# Editing a nanobody against phosphoglycerate mutase 1

The target is 2,3-bisphosphoglycerate-dependent phosphoglycerate mutase 1.

Target sequence: MANLVIVRHGESVANQLKTYTGWSDVALTAKGRQQAHQVGRQIKDAGFQFSHVHTSLLKRAILTSYIVLEELDQLALPMTKSWRLNERHYGALRGLNKDTTRTIFGVHQVARWRRSYTALPPLLIRSSTARRYRLVPRKSRPRGESLAQATQRLLPYWQDQVVPGLLAGQDQLIVAHGSTLRALIKVIEQISDQAIDGVEVANGEALYYQFGTDLTVLKKGRLALGSETDEEKEN

Starting nanobody, numbered sequentially rather than by an antibody scheme: EVQLVESGGGLVQPGGSLRLSCVGSGRIILIYAMGWYRQAPGQEPEFLARIKTSGDTDYADSVKGRFTISRDLAKSTVYLQMDYLKPEDTAVYYCNAELLIKGKEAWGQGTQVTVSS

Co-folded model of the target and the binder:
């Protein structure tokens, strides 16, 4: 029996400005840091003891991880940072204001890009050349992703780095991003392609799963209070 | 539990092609890798090909270059494209899933492939 806790990073500058972020490495706001402290205290109060912390290569998730660990008095835990836990890559939508994008492309087209499991955003011409991805093969670096493609690059990390700890009875913590956590929830709870649109994770919100020795979900829930949800299409 | 169902078997002439499909259902989150085996009457099962969730593939030397494994993760489906078929390829073809739980596997019921003039 082992617990998994998953946390969406606190509010970022892009969330505040209502822009598509994806793989852009944007900072937490002051509110976002406060949300990270709050969720850290909620996890502490629930009494979780983790063996490992998993996060993305993006600073908003990494900093949220450290703030949570400080609240838990568990900064010494092993932490793994992986591109496989990065936010869904929004391609050419990256950096665009969400309201302006709806005006230009239409509400229905934008809803398809956000809500459809398989819909691709407009792609960038080239994949990222950032140094943080130097060990990621060029063919694996996306120019944009559907939620399905983000799920596909997430799964090997889940299976190789997270599941072994759960099967060993060791509690795991994941701090990541809205769309990435929705993809993981879809996998864990076997949510249909049509139903995934209804899955939401607020900034600074934590969910938990209790797994049996065969990865059956024995118990699940949300910790007491999350942040306010940005219902205007932030993932 | 994981359930596997194969399809696409049949009768084909030597030199022909056939594509097998295997659809997984149930607790597919447990699947670490999917693959194909075959068994001719009176013989031991033979490994043919395997694809991991990562996309990494592995092939038996006997079919390398003629058989291609691929997948559609959205459909929980794995394919075996078999080209340049020979009478020696005649067998029952089984889909296999290796599970995240150590030592656990799932098997389909098999589909017959017959290569004959």
């Amino acid at each position: 029996m082992a617990n998994l806790v998953i946390v969406r990073h606190g509010e970022s500058v892009a969330n505040q400005l209502k822009t598509y972020t994806g793989w852009s490495d944007v900072a937490l706001t002051a509110k976002g840091r406060q949300q990270a402290h709050q969720v850290g205290r909620q996890i502490k109060d629930a009494g979780f003891q983790f063996s490992h912390v998993h996060t993305s290569l993006l600073k908003r998730a990494i900093l949220t991880s450290y703030i949570v660990l400080e609240e838990l008095d568990q900064l010494a835990l092993p932490m793994t940072k992986s591109w496989r836990l990065n936010e869904r890559h929004y391609g050419a939508l990256r950096g665009l204001n969400k309201d302006t994008t709806r005006t230009i492309f239409g509400v229905h087209q934008v809803a398809r890009w956000r809500r459809s499991y398989t819909a691709l955003p407009p792609l960038l011409i080239r994949s990222s050349t950032a140094r943080r991805y130097r060990l990621v093969p060029r063919k694996s670096r996306p120019r944009g992703e559907s939620l399905a493609q983000a799920t596909q690059r997430l799964l090997p990390y889940w299976q190789d780095q997270v599941v072994p700890g759960l099967l060993a009875g060791q509690d795991q913590l994941i701090v990541a991003h809205g769309s990435t956590l929705r993809a993981l929830i879809k996998v864990i709870e076997q949510i249909s392609d049509q139903a995934i649109d209804g899955v939401e994770v607020a900034n600074g919100e934590a969910l938990y799963y209790q797994f049996g020795t065969d990865l059956t979900v024995l118990k699940k829930g949300r910790l007491a209070l999350g942040s306010e949800t940005d219902e205007e299409k932030e993932n | 539990e994981v359930q596997l169902v194969e399809s696409g078997g049949g009768l084909v002439q030597p030199g022909g092609s056939l594509r097998l499909s295997c659809v997984g259902s149930g607790r597919i989150i447990l699947i670490y890798a999917m693959g194909w085996y075959r068994q001719a009457p009176g013989q031991e099962p033979e490994f043919l090909a395997r694809i991991k969730t990562s996309g990494d593939t592995d092939y038996a030397d006997s079919v390398k270059g003629r058989f291609t494994i691929s997948r559609d993760l959205a459909k929980s489906t794995v394919y075996l494209q078999m080209d340049y078929l020979k009478p020696e390829d005649t067998a029952v073809y089984y889909c296999n899933a290796e599970l995240l739980i150590k030592g656990k596997e799932a098997w389909g019921q098999g589909t017959q492939v017959t290569v004959s003039s």

All structures here are computer models of the binder with its target, and all binding outcomes are predicted from them, not measured.

1. Is G55->L + T57->A a gain-of-affinity change? Both binder residues lie in CDR2, and neither has a lasting contact with the target in the starting design, which is the first reference. Prediction: Yes, affinity improves. L55 and A57 make no lasting contact either, so the contacts do not explain the gain, and neither edit can be credited alone. This mutant becomes the reference.

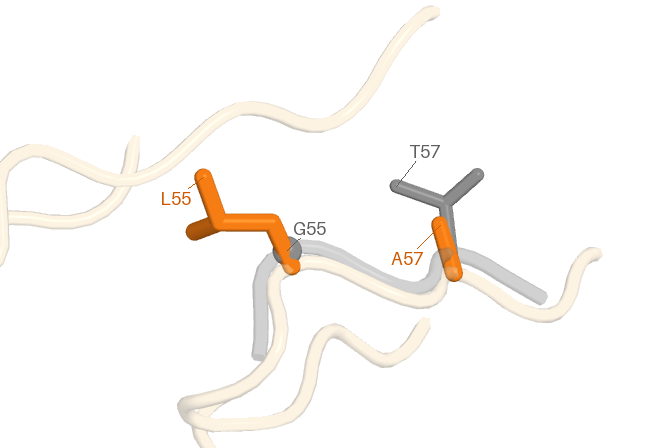
G55->L + T57->A is shown with old side chains in gray and new ones in orange; target residues, blue in close-ups, are too distant to appear here. Only one of the repeated predictions is pictured each time, with dashes for its possible hydrogen bonds; the text counts only contacts that most of the models share.

2. Hypothetically, would I29->R + S54->T make this binder worse at binding the target or better? I29 in CDR1 rests against target V187 and I188, and S54 in CDR2 against target P156. Prediction: Much worse. The mutant has no reliable placement on the target. A charged arginine probably suits the two hydrophobic side chains poorly, although the extra methyl group of T54 may also contribute. Neither edit is kept.

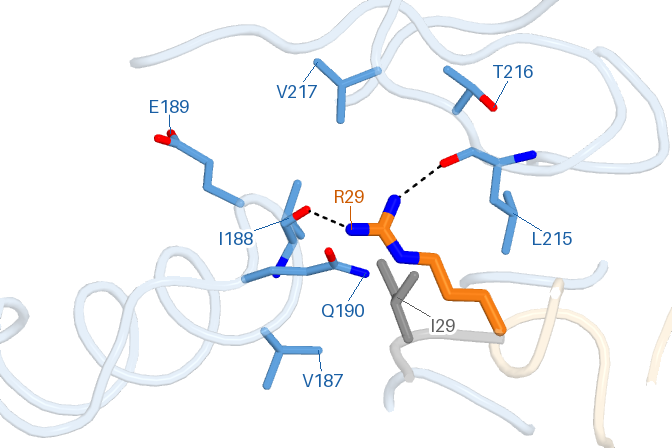
I29->R is shown with nearby target residues, including V187, I188, Q190 and L215.

3. How is the thermodynamic favourability of binding affected by L30->I + L100->I? L30 in CDR1 touches target L215, while L100 in CDR3 sits against target Q159, V163 and L215. Prediction: It goes down. I30 only grazes target D214 and L215, and I100 keeps target V163 and L215 but trades Q159 for L167. Binder I29, L73 and A74 gain contacts with target W158, P156 and A148, respectively, without making up the loss. Isoleucine branches closer to the backbone than leucine and may fit less well around target L215, though the two edits cannot be judged separately. The reference stands.

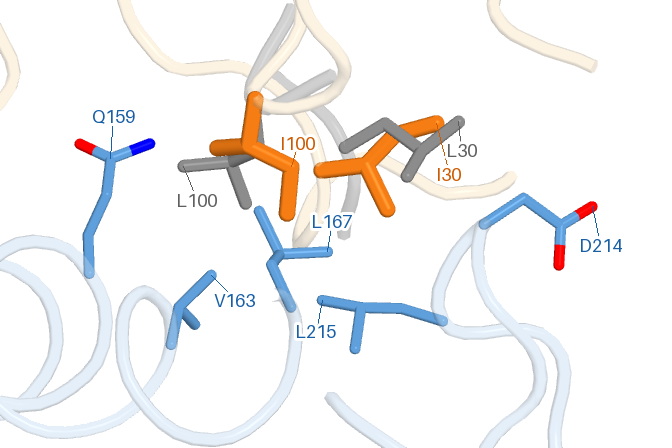
L30->I + L100->I is shown with target Q159, V163, L167, D214 and L215.

4. Is T53->S a gain-of-affinity substitution? T53 in CDR2 lies against the target's helical residues L155, P156 and Q159, and hydrogen-bonds to that glutamine. Prediction: Yes, affinity improves. S53 keeps the hydrogen bond and the contact with target L155 but gives up the other packing. Binder Y32 also gains a hydrogen bond to target D160. Serine retains the hydroxyl while shedding a methyl group, which may let the loops settle more comfortably against the helix. The edit is carried forward.

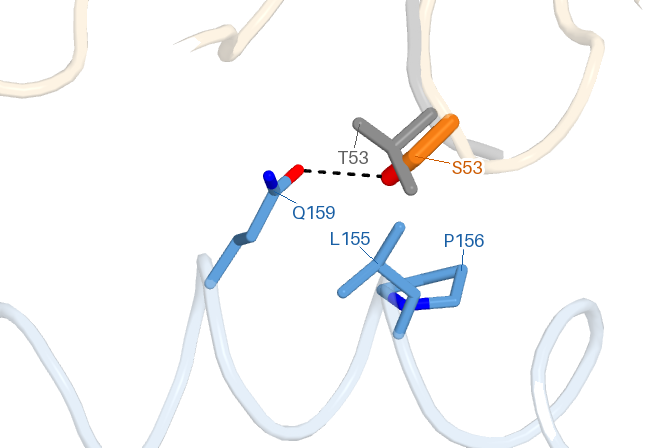
T53->S is shown beside target L155, P156 and Q159.

5. Would I31->L make the binder worse at binding the target or better? I31 in CDR1 hydrogen-bonds through its backbone to target Q159. Prediction: Much worse. The model finds no convincing bound arrangement. Leucine offers the same backbone groups, so the old contact does not explain the loss; the different branching might disturb the loop's shape. The reference is unchanged.

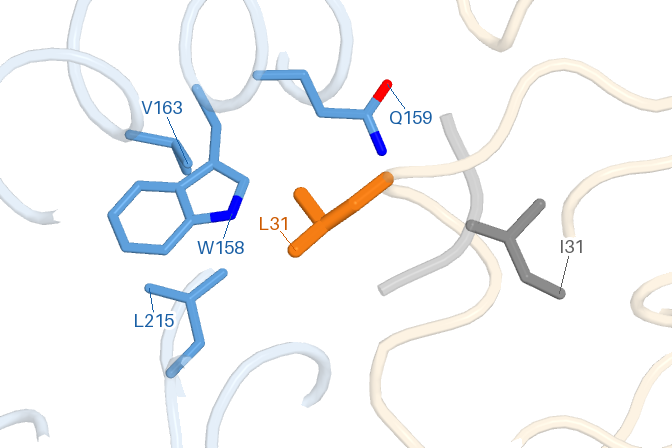
I31->L is laid onto the reference pose, with target W158, Q159, V163 and L215.

6. How is the thermodynamic favourability of binding affected by I31->L + D58->K? Binder I31 has its backbone hydrogen bond to target Q159, while D58 in CDR2 has no persistent target contact. Prediction: It goes up. L31 keeps the backbone bond, and K58 finds no steady partner on the target. This mutant differs from mutant 5 only by D58->K, so that edit makes the difference when leucine is at position 31. The contacts do not show why, though the charge reversal might act on loop shape or longer-range electrostatics. Whether L31 adds anything is unknown. Both edits enter the reference.

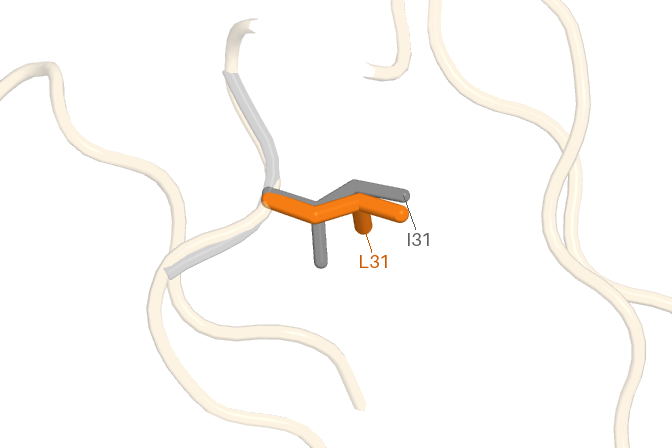
I31->L is shown with no target residue near enough to be drawn.

7. Is G26->L a gain-of-affinity substitution? G26 in CDR1 makes a backbone hydrogen bond to Q190, in a target loop. Prediction: No, it greatly reduces affinity. The mutant cannot be placed on the target with confidence. Glycine allows backbone angles that other residues adopt with difficulty, so leucine may distort the stretch of CDR1 that meets target Q190. The binder keeps G26.

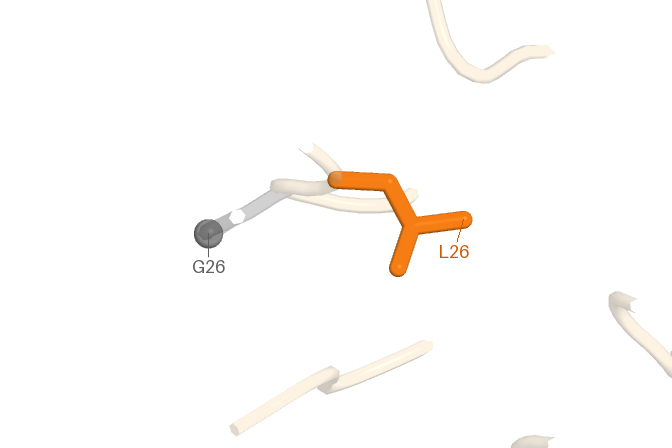
G26->L is laid onto the reference pose, with no target residue near enough to be drawn.

8. Hypothetically, would G26->S + Y32->W weaken binding or strengthen it? In CDR1, the G26 backbone bonds to target Q190, while Y32 leans on target Q159 and hydrogen-bonds to target D160. Prediction: Binding is much weaker. No dependable complex emerges. Tryptophan is bulkier than tyrosine and lacks its hydroxyl, and even a small serine could restrict the backbone at position 26. Either edit or both could be responsible, and both are dropped.

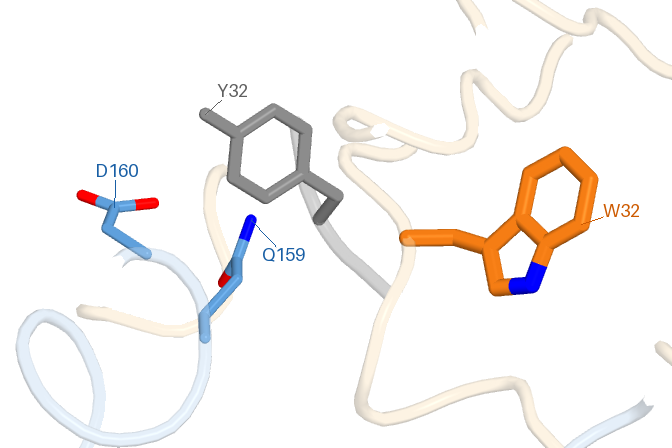
Y32->W is shown with target Q159 and D160.

9. How is the thermodynamic favourability of binding affected by Y32->K? The binder's tyrosine meets target Q159 and hydrogen-bonds to the acidic target D160. Prediction: It goes down sharply. K32 only brushes target Q159 and forms no salt bridge with D160. Binder G26 and I28 lose their backbone bonds to target Q190, binder S53 shifts its packing from target L155 to P156, and binder D72 gains a hydrogen bond to target Q152. An opposite charge seems to be no substitute for tyrosine's rigid ring and hydroxyl, which may help position the rest of CDR1. Y32 stays.

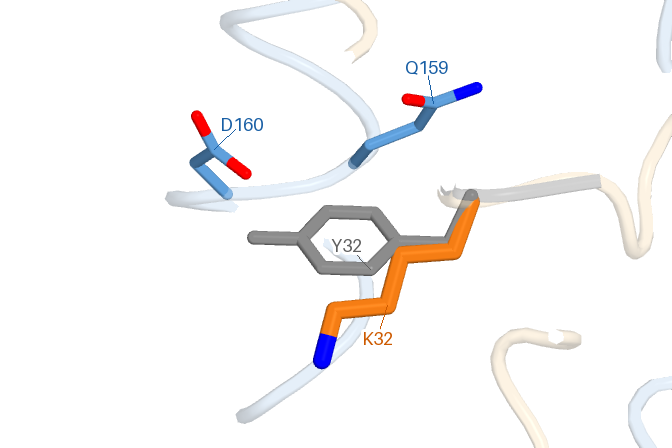
Y32->K is shown with target Q159 and D160.

10. Is R27->S + I29->L a gain-of-affinity change? In CDR1, R27 hydrogen-bonds to the backbone of target D214 and L215, and I29 now rests on target I188. Prediction: No, affinity falls steeply. The mutant's position on the target is left uncertain. Serine is probably too short to replace arginine's bonds, and leucine changes the shape presented to target I188. Their separate effects are unknown, and neither edit is kept.

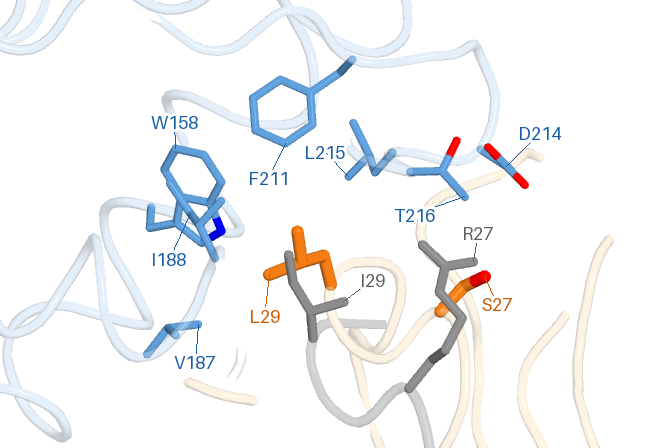
R27->S + I29->L is shown among target residues including W158, V187, I188, D214 and L215.

11. Would G26->V + L100->G make this binder worse at binding the target or better? Binder G26 supplies a backbone bond to target Q190, and L100 in CDR3 nestles against target Q159, V163 and L215. Prediction: Much worse. Modelling yields no trustworthy arrangement of the pair. Glycine at position 100 removes the side chain that covers a largely hydrophobic patch. However, the other mutants that replace G26 also fare badly, so the loss cannot be assigned to L100->G alone. The reference stands.

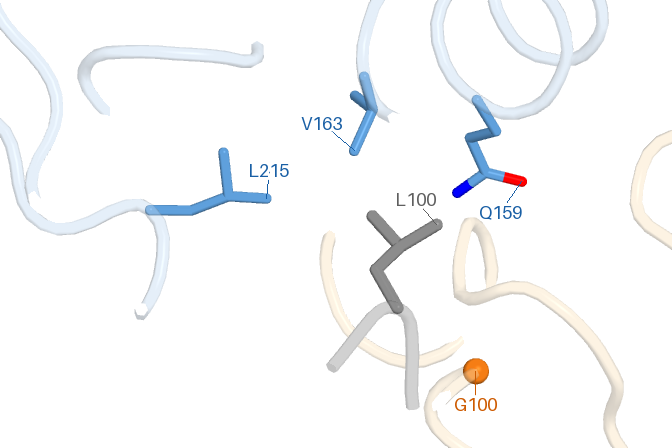
L100->G is laid onto the reference pose, with target Q159, V163 and L215.

12. How is the thermodynamic favourability of binding affected by Y32->T + S54->V? Y32 in CDR1 engages target Q159 and D160, and S54 in CDR2 touches target P156. Prediction: It goes down a long way. There is no well-defined complex to inspect. Threonine has a hydroxyl but probably lacks the reach to use it as tyrosine does, which fits the other losses at position 32. Valine at position 54 may add a cost of its own. Both edits are discarded.

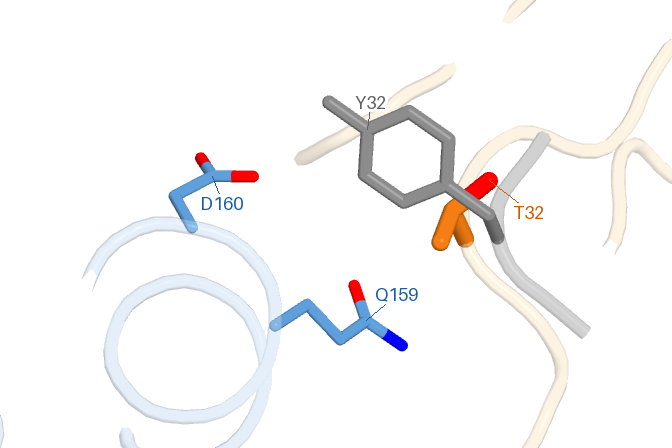
Y32->T is shown with target Q159 and D160.

13. Is L30->V a gain-of-affinity substitution? L30 in CDR1 makes a hydrophobic contact with L215, in a target loop. Prediction: No, it reduces affinity greatly. The binder no longer settles into a credible position. Valine is shorter than leucine and, like the isoleucine in mutant 3, branches next to the backbone. Together these results suggest that meeting target L215 depends on leucine's shape as well as its hydrophobicity. L30 is retained.

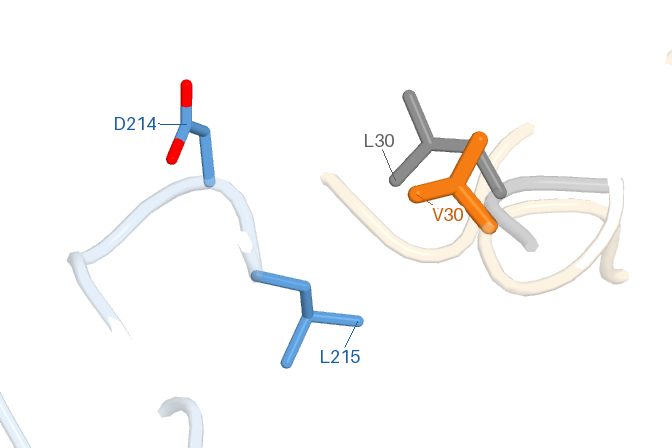
L30->V is shown beside target D214 and L215.

14. Hypothetically, would I28->L make binding worse or better? I28 in CDR1 lies against target Q190 and also bonds to it through the binder's backbone. Prediction: Much worse. The model cannot locate the binder reliably. The two side chains are equal in size, so the contacts offer no direct explanation, but isoleucine's branching may help hold the backbone toward target Q190. The edit is not kept.

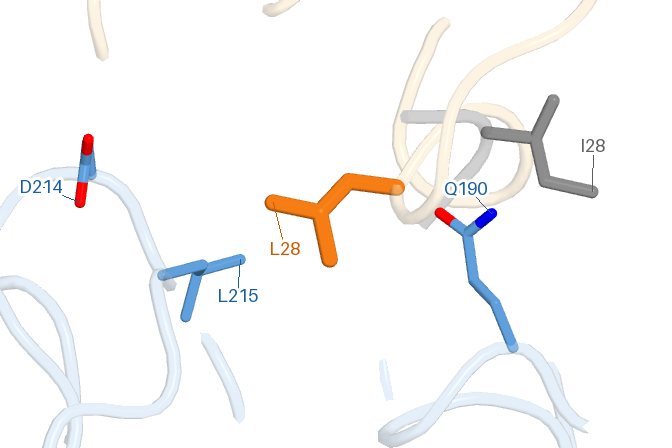
I28->L is laid onto the reference pose, with target Q190, D214 and L215.

The best design overall is mutant 6, which carries I31->L + T53->S + G55->L + T57->A + D58->K. It is predicted to bind far better than the starting design, and confidence in its modelled interface is moderate.

Final sequence: EVQLVESGGGLVQPGGSLRLSCVGSGRIILLYAMGWYRQAPGQEPEFLARIKSSLDAKYADSVKGRFTISRDLAKSTVYLQMDYLKPEDTAVYYCNAELLIKGKEAWGQGTQVTVSS

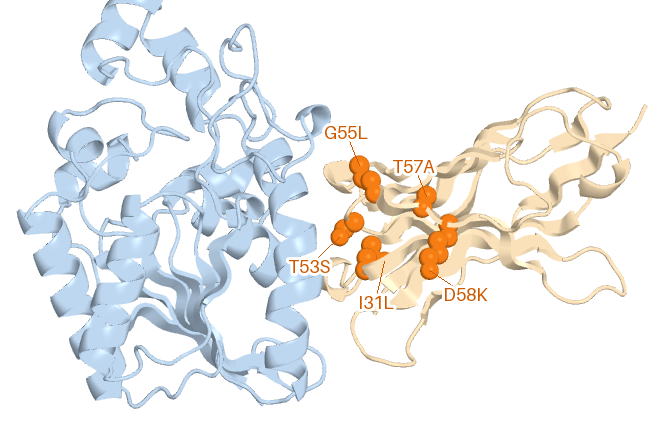
The whole final complex is shown with the target in pale blue, the binder in pale orange and the side chains that differ from the start as orange spheres.

For this target, the predictions favour a binder whose CDR1 carries much of the interface and keeps a precise shape. Glycine at 26 and isoleucine at 28 present their backbones to target Q190, leucine at 30 meets target L215, and tyrosine at 32 supplies a ring and a hydroxyl for target Q159 and D160. Each of these preferences is supported by a single-edit mutant. Paired edits point less firmly to a long hydrogen-bond donor at 27 for the backbone of target D214 and L215, and to isoleucine at 29 for target I188.

In CDR2, the predictions favour a small hydroxyl-bearing serine at 53 beside target L155 and Q159. The best design also keeps S54 against target P156, framework L73 against target Q152, and the hydrophobic CDR3 pair L100 and I101 over target V163, L167 and L215. Binder positions without steady contacts matter too: L55 and A57 are favoured as a pair, and L31 is favoured only in the company of K58.

The changes to avoid, on these predictions, are adding a side chain at binder position 26, exchanging the tyrosine at 32 for a charge, and probably putting a charge at 29 or shortening 27 or 100. Even swaps among leucine, isoleucine and valine in CDR1 can carry a large cost in predicted affinity.